A glutamine near the end of a helix, just before the chain turned into a short loop, lay among the antibody's loops at this site. It belonged to the target, a ribbon-helix-helix domain-containing protein from Alphaproteobacteria. All structures and changes in binding described here were computed, not measured.

Target: MNVKRSLSLAGHRTSLALEPEFWTAAESLAGQRGQSLAAFVLDIDRTRGARNLASAVRVAVLADLTAPQRAVSSS

Starting antibody Fv: VH: EVQLQQSGAELARPGASVKLSCKASGYTFTDFYIQWVKQRPGQGLEWIGAIDADDGKTRYIQNFKGKATLTADKSSSTAYMQLSSLASEDSAVYYCARKGPGSRNWGMAYWGQGTSVTVSS VL: DIVMTQSPASLSMAIGEKVTIRCITSTDIRNNLNWYQQKPGEPPKLLISEASKRQPGVPSRFSSSGYGTDFVFTIENMLSEDVADYYCLQLYRSLRTFGGGTKLEIK

Co-folded model of the target and the binder:
Amino acid sequence: MNVKRSLSLAGHRTSLALEPEFWTAAESLAGQRGQSLAAFVLDIDRTRGARNLASAVRVAVLADLTAPQRAVSSS
Amino acid sequence: EVQLQQSGAELARPGASVKLSCKASGYTFTDFYIQWVKQRPGQGLEWIGAIDADDGKTRYIQNFKGKATLTADKSSSTAYMQLSSLASEDSAVYYCARKGPGSRNWGMAYWGQGTSVTVSS
Amino acid sequence: DIVMTQSPASLSMAIGEKVTIRCITSTDIRNNLNWYQQKPGEPPKLLISEASKRQPGVPSRFSSSGYGTDFVFTIENMLSEDVADYYCLQLYRSLRTFGGGTKLEIK
């Protein structure tokens, strides 16, 4: 079930509907970044290209959840 | 330029409460969390919690639940921390802080000057 | 809450020597680790983010590496101006936890 929320993105009200699980995960990612949920969504909006916003947010959540748990060598 | 201006030193008795302020300028206040950090004299840094300045949602480390209460006032671009039931352990310098610039600088890069709280019996 | 174990608690080094400070986390935090420097009477200063990325203006003698649970901070060729307290900070998800700190002094 999608939950609709109204967000202020760069001074404009935008409506976005996501499943509750995705709202919770998006809030967690925004918190990790130290930014408001609206600012987190705006960053995604500005970089999403042709993808619709809801899909872009879900993909950002998915990318975080599926990131490797194993150590990744930087050397 | 981003600035966080904290309120002045507090002297309080055990059992009292104090409310510290952190006034932000140089950026859109509602875009970023304000984070709070404690440092007792001669001791290390302790992260207390953070507040989303846009919707007021808070996060606290377990040790500070019930001790610290974070609020924010959008109209004055000011974050607040109330410390309740003060004890000698609460005597410390308290900092507010914000994330750094850019998309990947998520830690605390901008800091207030700190507010000293002294709890005397 | 994620537990951070920082070692050593204090360290005395001569000018020009290599400084090594370690942070161990209780759980996998990927690269979500920052390093801070704090001099007396000042707020902490962010030196390194994302486990290894120096902030603008931070000298190249400061470096760090690590991923997951084991992180190392290094100062090559210590200078007198490097005398300070150093802290690691985990920032995985919405909570943060500092390491216990390392007091760096000149021998």

Numbering runs sequentially along each chain. Antibody residues are marked VH or VL, and all others are the target's. At the start, VL CDR3 and VH Trp106 surrounded that glutamine, Gln32, while VH CDR1 followed the loop from Gly34 to Ser36. The starting design served as the running best until a variant beat it.

The first variant had proline in place of VL Arg30 and phenylalanine in place of VL Ser94, and predicted binding fell steeply. The arginine, in CDR1, had made a salt bridge with Asp64 and a hydrogen bond to its backbone, while the serine, in CDR3, had rested against Gly31. Proline can supply neither bond, and phenylalanine may have crowded the helix. The variant could not be placed confidently on the target, so both explanations remained tentative.

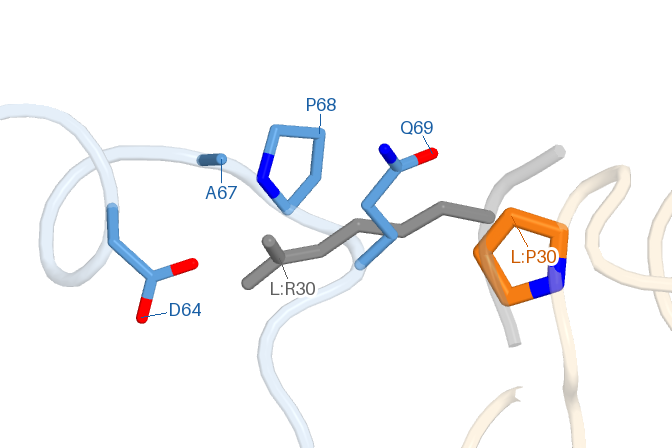
Proline in place of VL Arg30 near Asp64 and Ala67, with the old side chain gray, the new one orange and target residues blue. Only one of the repeated predictions is pictured each time, with dashes for its possible hydrogen bonds; the text counts only contacts that most of the models share.

The model suggested that glutamine in place of VH Trp106, with serine in place of VL Arg96, lowered affinity. These CDR3 residues had both lain against Gln32, the tryptophan also covering Arg33 and the arginine bonding to the Gln32 backbone. Smaller side chains probably left the helix end exposed, although no reliable complex emerged to show it.

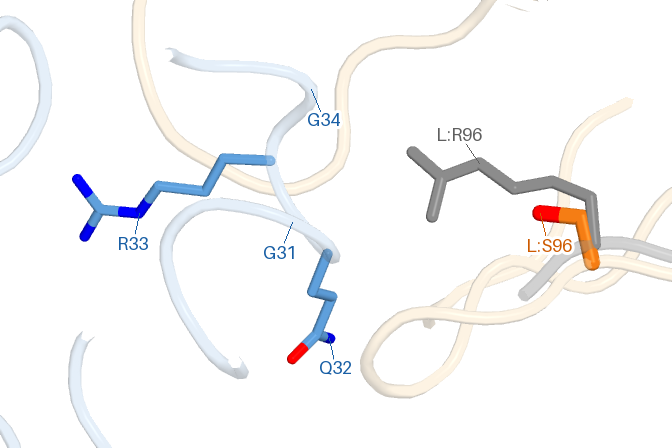
Serine in place of VL Arg96, beside target residues Gly31 to Gly34.

With serine in place of VH Asp52 and leucine in place of VL Arg30, the predicted grip was much looser. The CDR2 aspartate had leaned on Ser36, and leucine had no way to reproduce the arginine's polar bonds to Asp64. The binding mode was uncertain, and either replacement could have been responsible.

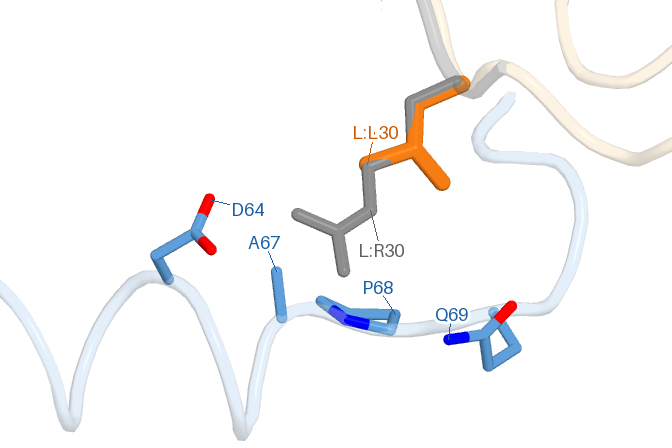
Leucine in place of VL Arg30, overlaid on the running best's pose near Asp64 and Gln69.

For asparagine in place of VL Tyr92, computed binding stayed about level. The tyrosine had only grazed Gln32, whereas the new residue hydrogen-bonded to it through its own backbone. VH Asp31 gained contact with Ala39, but VL Arg96 lost its packing against Gln32. The ring seemed dispensable, yet the variant offered no advantage and was not kept.

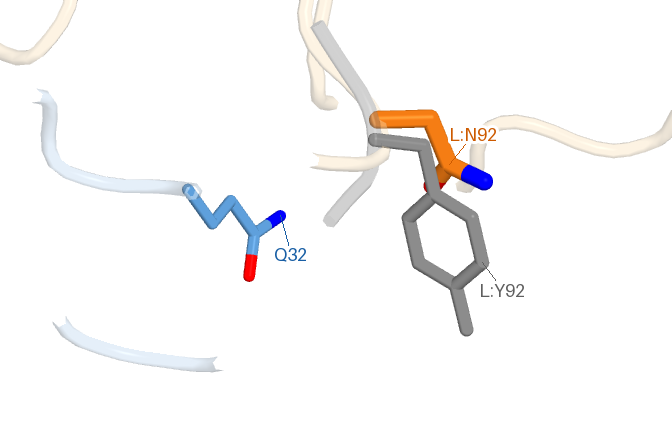
Asparagine in place of VL Tyr92, next to Gln32.

According to the model, histidine in place of VH Phe32 and tyrosine in place of VL Arg93 left affinity far lower. The phenylalanine had lightly brushed the Gly34 to Ser36 loop. The arginine had bonded to Gln32 through its backbone and paired with Asp64 through its charge. Lost charge or added ring bulk might have mattered, but there was no trustworthy structure to consult.

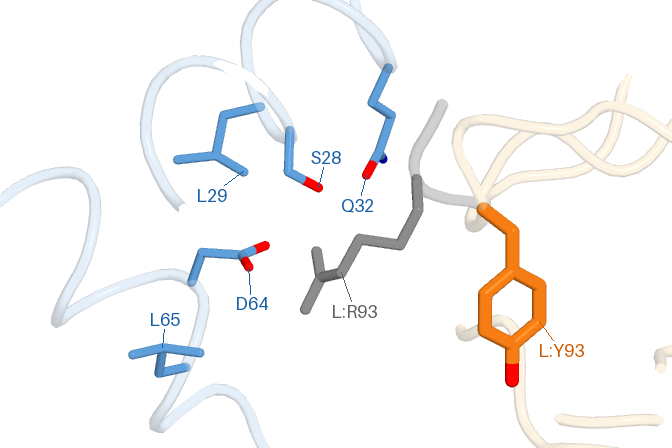
Tyrosine in place of VL Arg93, superposed on the running best's pose near Gln32 and Asp64.

A variant with asparagine in place of VH Asp31 and leucine in place of VL Ser94 was predicted to hold the target more loosely. The aspartate's bond to Ser36 had joined backbone to backbone, which asparagine could in principle preserve. Leucine added bulk where serine had met Gly31, and since glycine has no side chain, its neighbors can sit very close to the helix. Crowding was plausible, though the new arrangement was unresolved.

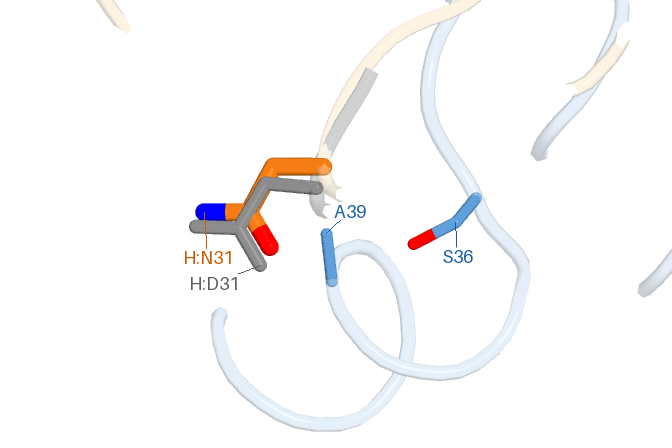
Asparagine in place of VH Asp31, near Ser36 and Ala39.

With tyrosine in place of VH Trp106 and alanine in place of VL Ser94, modelled binding dropped sharply. Tyrosine offered a smaller aromatic surface to Gln32 and Arg33, and alanine removed a hydroxyl beside Gly31. No dependable placement was found, and this pair alone could not show which change mattered.

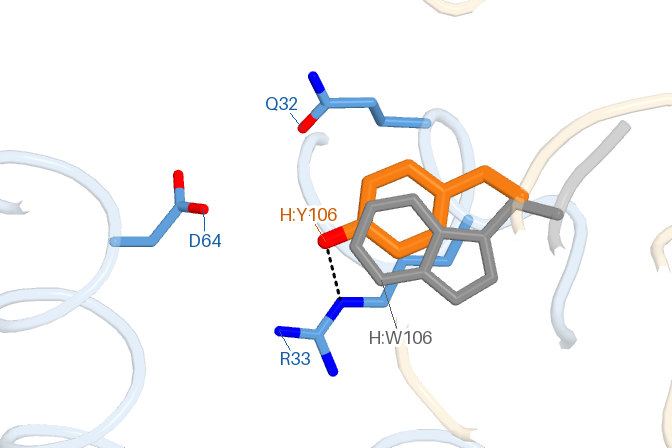
Tyrosine in place of VH Trp106, with Gln32, Arg33 and Asp64.

The model put affinity about where it had been for lysine in place of VL Arg93. Despite keeping the charge, lysine made no lasting contact, and VL Arg30 lost its salt bridge to Asp64 too. Those ion pairs apparently contributed little, as often happens where water competes for charged groups. The starting design remained the running best.

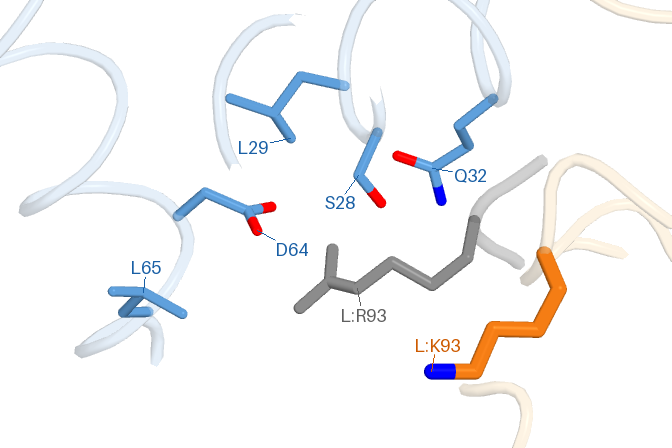
Lysine in place of VL Arg93, near Gln32 and Asp64.

With arginine in place of VH Lys99 and asparagine in place of VL Arg93, the predicted grip was much tighter. The CDR3 lysine had simply lain against Arg33 and Gly34. Arginine kept the Gly34 contact and hydrogen-bonded to the Arg33 backbone. Carbonyls at a helix end lack their usual partners, which may explain why a long, positively charged donor suited this spot.

The asparagine barely reached Gln32 and had no link to Asp64. Elsewhere VH Asp31 met Ala39, while VH Lys57 lost its salt bridge to Glu27 and VL Arg96 its packing on Gln32. The gain could not be assigned to one replacement, and both were carried forward in the new running best.

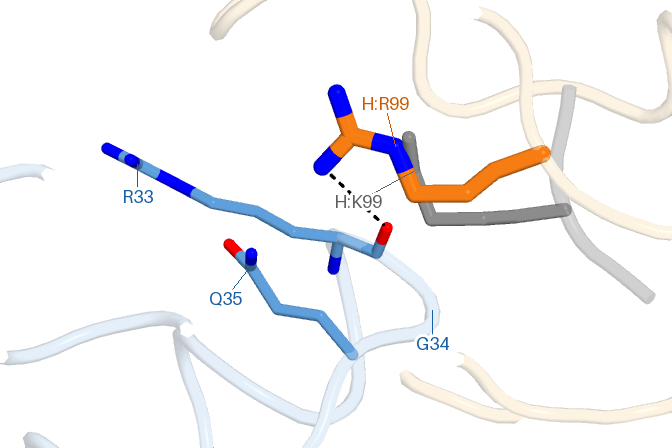
Arginine in place of VH Lys99, beside Arg33, Gly34 and Gln35.

On this background, alanine in place of VL Ser94 left predicted binding essentially unchanged, and serine was retained. Alanine sat against Gly31 just as serine had, so the hydroxyl seemed unnecessary. This also pointed to the loss of VH Trp106 as the likelier problem in the earlier pairing with alanine.

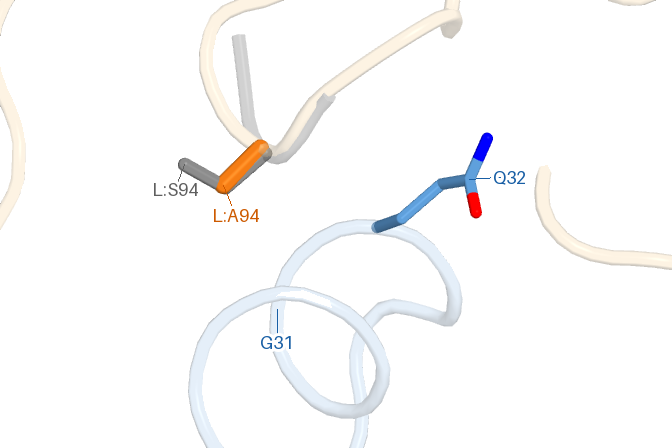
Alanine in place of VL Ser94, beside Gly31 and Gln32.

The model suggested that serine in place of VL Thr27 and threonine in place of VL Asp28 made little difference to affinity. The aspartate had only skimmed Arg70, and neither the old threonine nor the new residues touched the target consistently. These changes at the edge of CDR1 were not adopted.

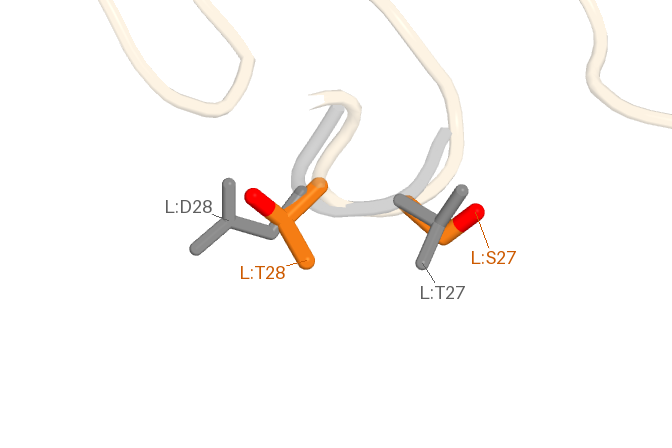
Serine in place of VL Thr27 and threonine in place of VL Asp28, with the old binder overlaid on the new pose and no target residue near enough to draw.

The variant with tyrosine in place of VH Asp54 and serine in place of VL Thr27 had a looser computed hold. The CDR2 aspartate had packed against Ser36. Tyrosine kept that contact, added Ala38 and bonded to the Ser8 backbone, while the serine stayed clear of the target. Serine had just been tolerated, making tyrosine the likelier cause, although its extra contacts did not explain the decline.

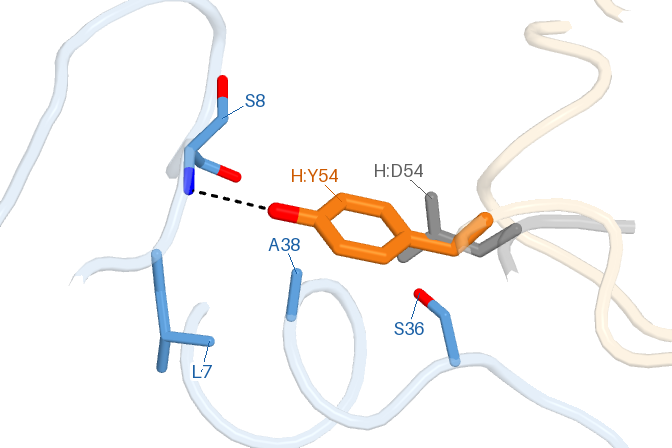
Tyrosine in place of VH Asp54, among Leu7, Ser8, Ser36 and Ala38.

Threonine in place of VL Ser52 brought no clear change in predicted binding. Neither residue at this CDR2 position engaged the target steadily, so the added methyl group presumably had nothing to press against. Serine stayed.

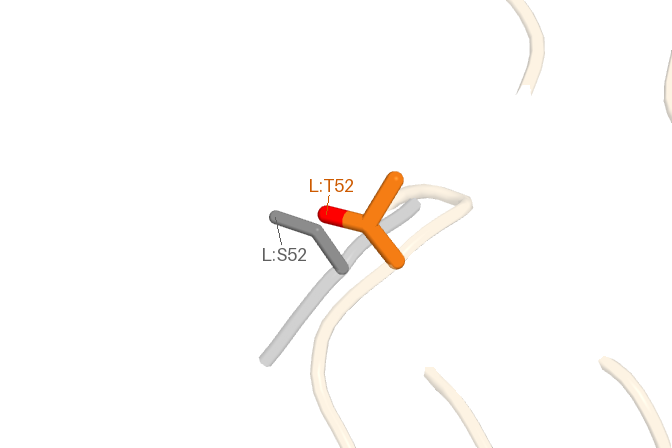
Threonine in place of VL Ser52, with no target residue close enough to draw.

In the model, tryptophan in place of VL Thr27 reduced affinity. Like threonine, it found no stable contact, but the VH side shifted. VH Asp52 bonded to the Leu37 backbone and VH Lys57 regained Glu27, while VH Asp31 lost Ala39 and VH Asp54 lost Ser36. The large ring may have acted indirectly, as these exchanges gave no clear cause.

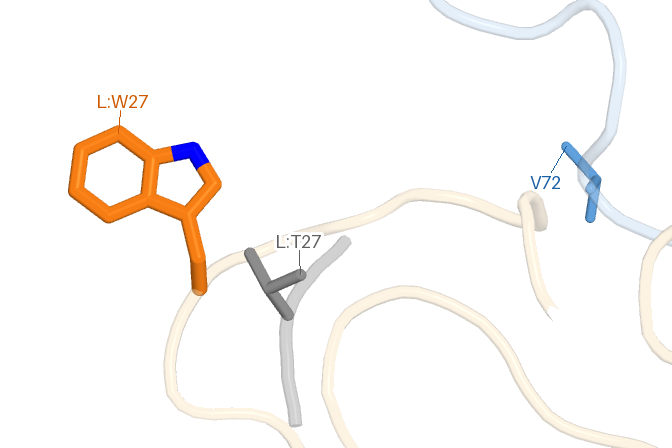
Tryptophan in place of VL Thr27, with Val72.

With phenylalanine in place of VL Asn93, the expected grip was looser. Asparagine's faint touch on Gln32 disappeared and the ring found no partner. VH Lys57 recovered its Glu27 salt bridge, and VH Asp31 left Ala39. Together with the earlier tyrosine variant, this suggested that position 93 tolerated polar, nonaromatic side chains better than rings.

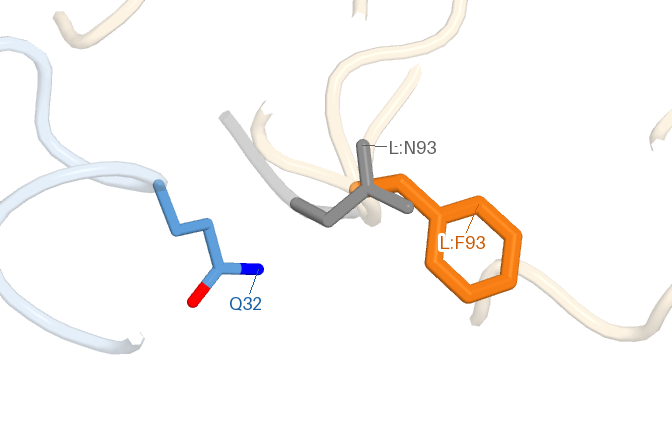
Phenylalanine in place of VL Asn93, near Gln32.

For asparagine in place of VH Arg99, predicted binding went far down. Arginine had reached the Arg33 backbone and lain against Gly34, whereas this variant had no convincing bound arrangement. Asparagine can donate hydrogen bonds too, so the position probably needed the length or charge shared by lysine and arginine.

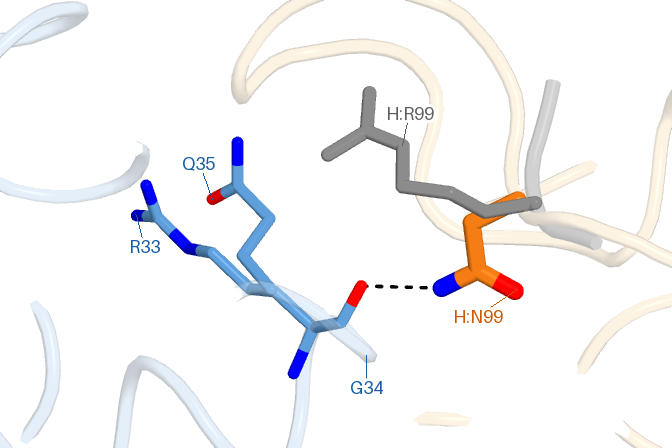
Asparagine in place of VH Arg99, beside Arg33, Gly34 and Gln35.

The model suggested that glutamine in place of VH Tyr33 raised affinity. The CDR1 tyrosine had covered Gly31, Gly34 and Gln35, its backbone bonding to that of Gly34. Glutamine gave up Gly31, kept the rest and added a hydrogen bond to the Gln35 backbone. A flexible amide probably matched the loop's exposed peptide groups better than a ring.

Nearby, VH Asp52 bonded to the Leu37 backbone, and VH Lys57 paired with Glu27 while approaching the like-charged Arg5. VH Asp31, VH Phe32 and VH Asp54 lost their packing on Ala39, Gln35 and Ser36, respectively. The glutamine was kept.

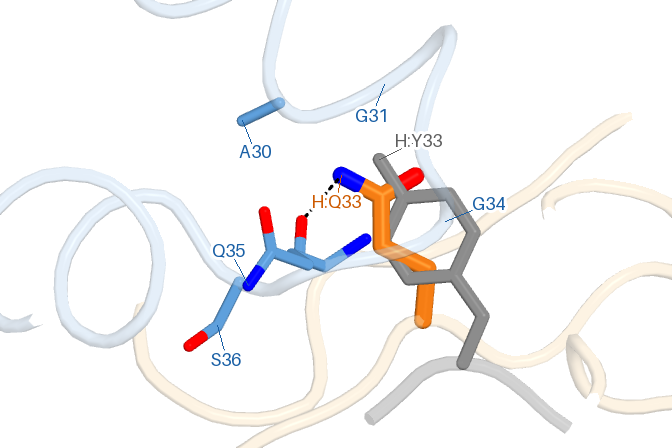
Glutamine in place of VH Tyr33, near Gly31, Gly34, Gln35 and Ser36.

That variant was the best overall, combining VH Gln33, VH Arg99 and VL Asn93. Its interface was modelled with confidence, and its predicted binding was far stronger than at the start.

Final design: VH: EVQLQQSGAELARPGASVKLSCKASGYTFTDFQIQWVKQRPGQGLEWIGAIDADDGKTRYIQNFKGKATLTADKSSSTAYMQLSSLASEDSAVYYCARRGPGSRNWGMAYWGQGTSVTVSS VL: DIVMTQSPASLSMAIGEKVTIRCITSTDIRNNLNWYQQKPGEPPKLLISEASKRQPGVPSRFSSSGYGTDFVFTIENMLSEDVADYYCLQLYNSLRTFGGGTKLEIK

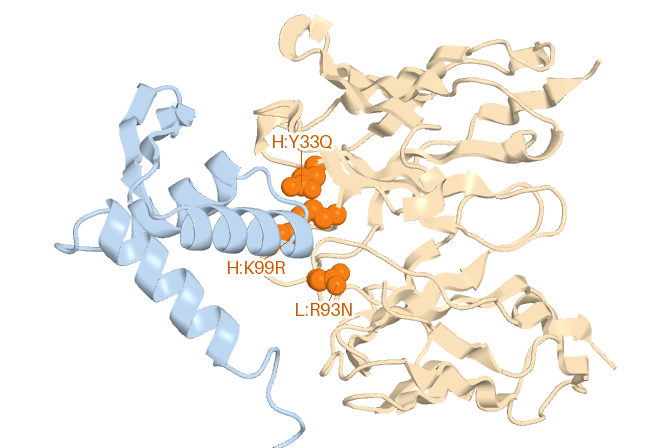
The whole final complex, with the target pale blue, the antibody pale orange and side chains that differ from the start shown as orange spheres.

The predictions favored a binder that hydrogen-bonded to the target's backbone around the helix end and following loop. VH Arg99 supplied a long, positive donor for Arg33, VH Gln33 an amide for Gln35, and VL Arg96 a donor for Gln32. Main-chain groups added bonds from VH Thr30 and VH Asp31 to Ser36, and from VL Leu91 and VL Tyr92 to Gln32.

They also favored a broad ring at VH 106 over Gln32 and Arg33, a small residue at VL 94 against Gly31, and arginine at VL 30, which finally met Ala67 and Gln69. These preferences were less certain, because the unfavorable replacements came in pairs. The changes to avoid were a short side chain at VH 99 and bulky rings at VL 27, VL 93 and probably VH 54. Salt bridges to Asp64 appeared optional, and those to Glu27 were a poor guide to predicted affinity.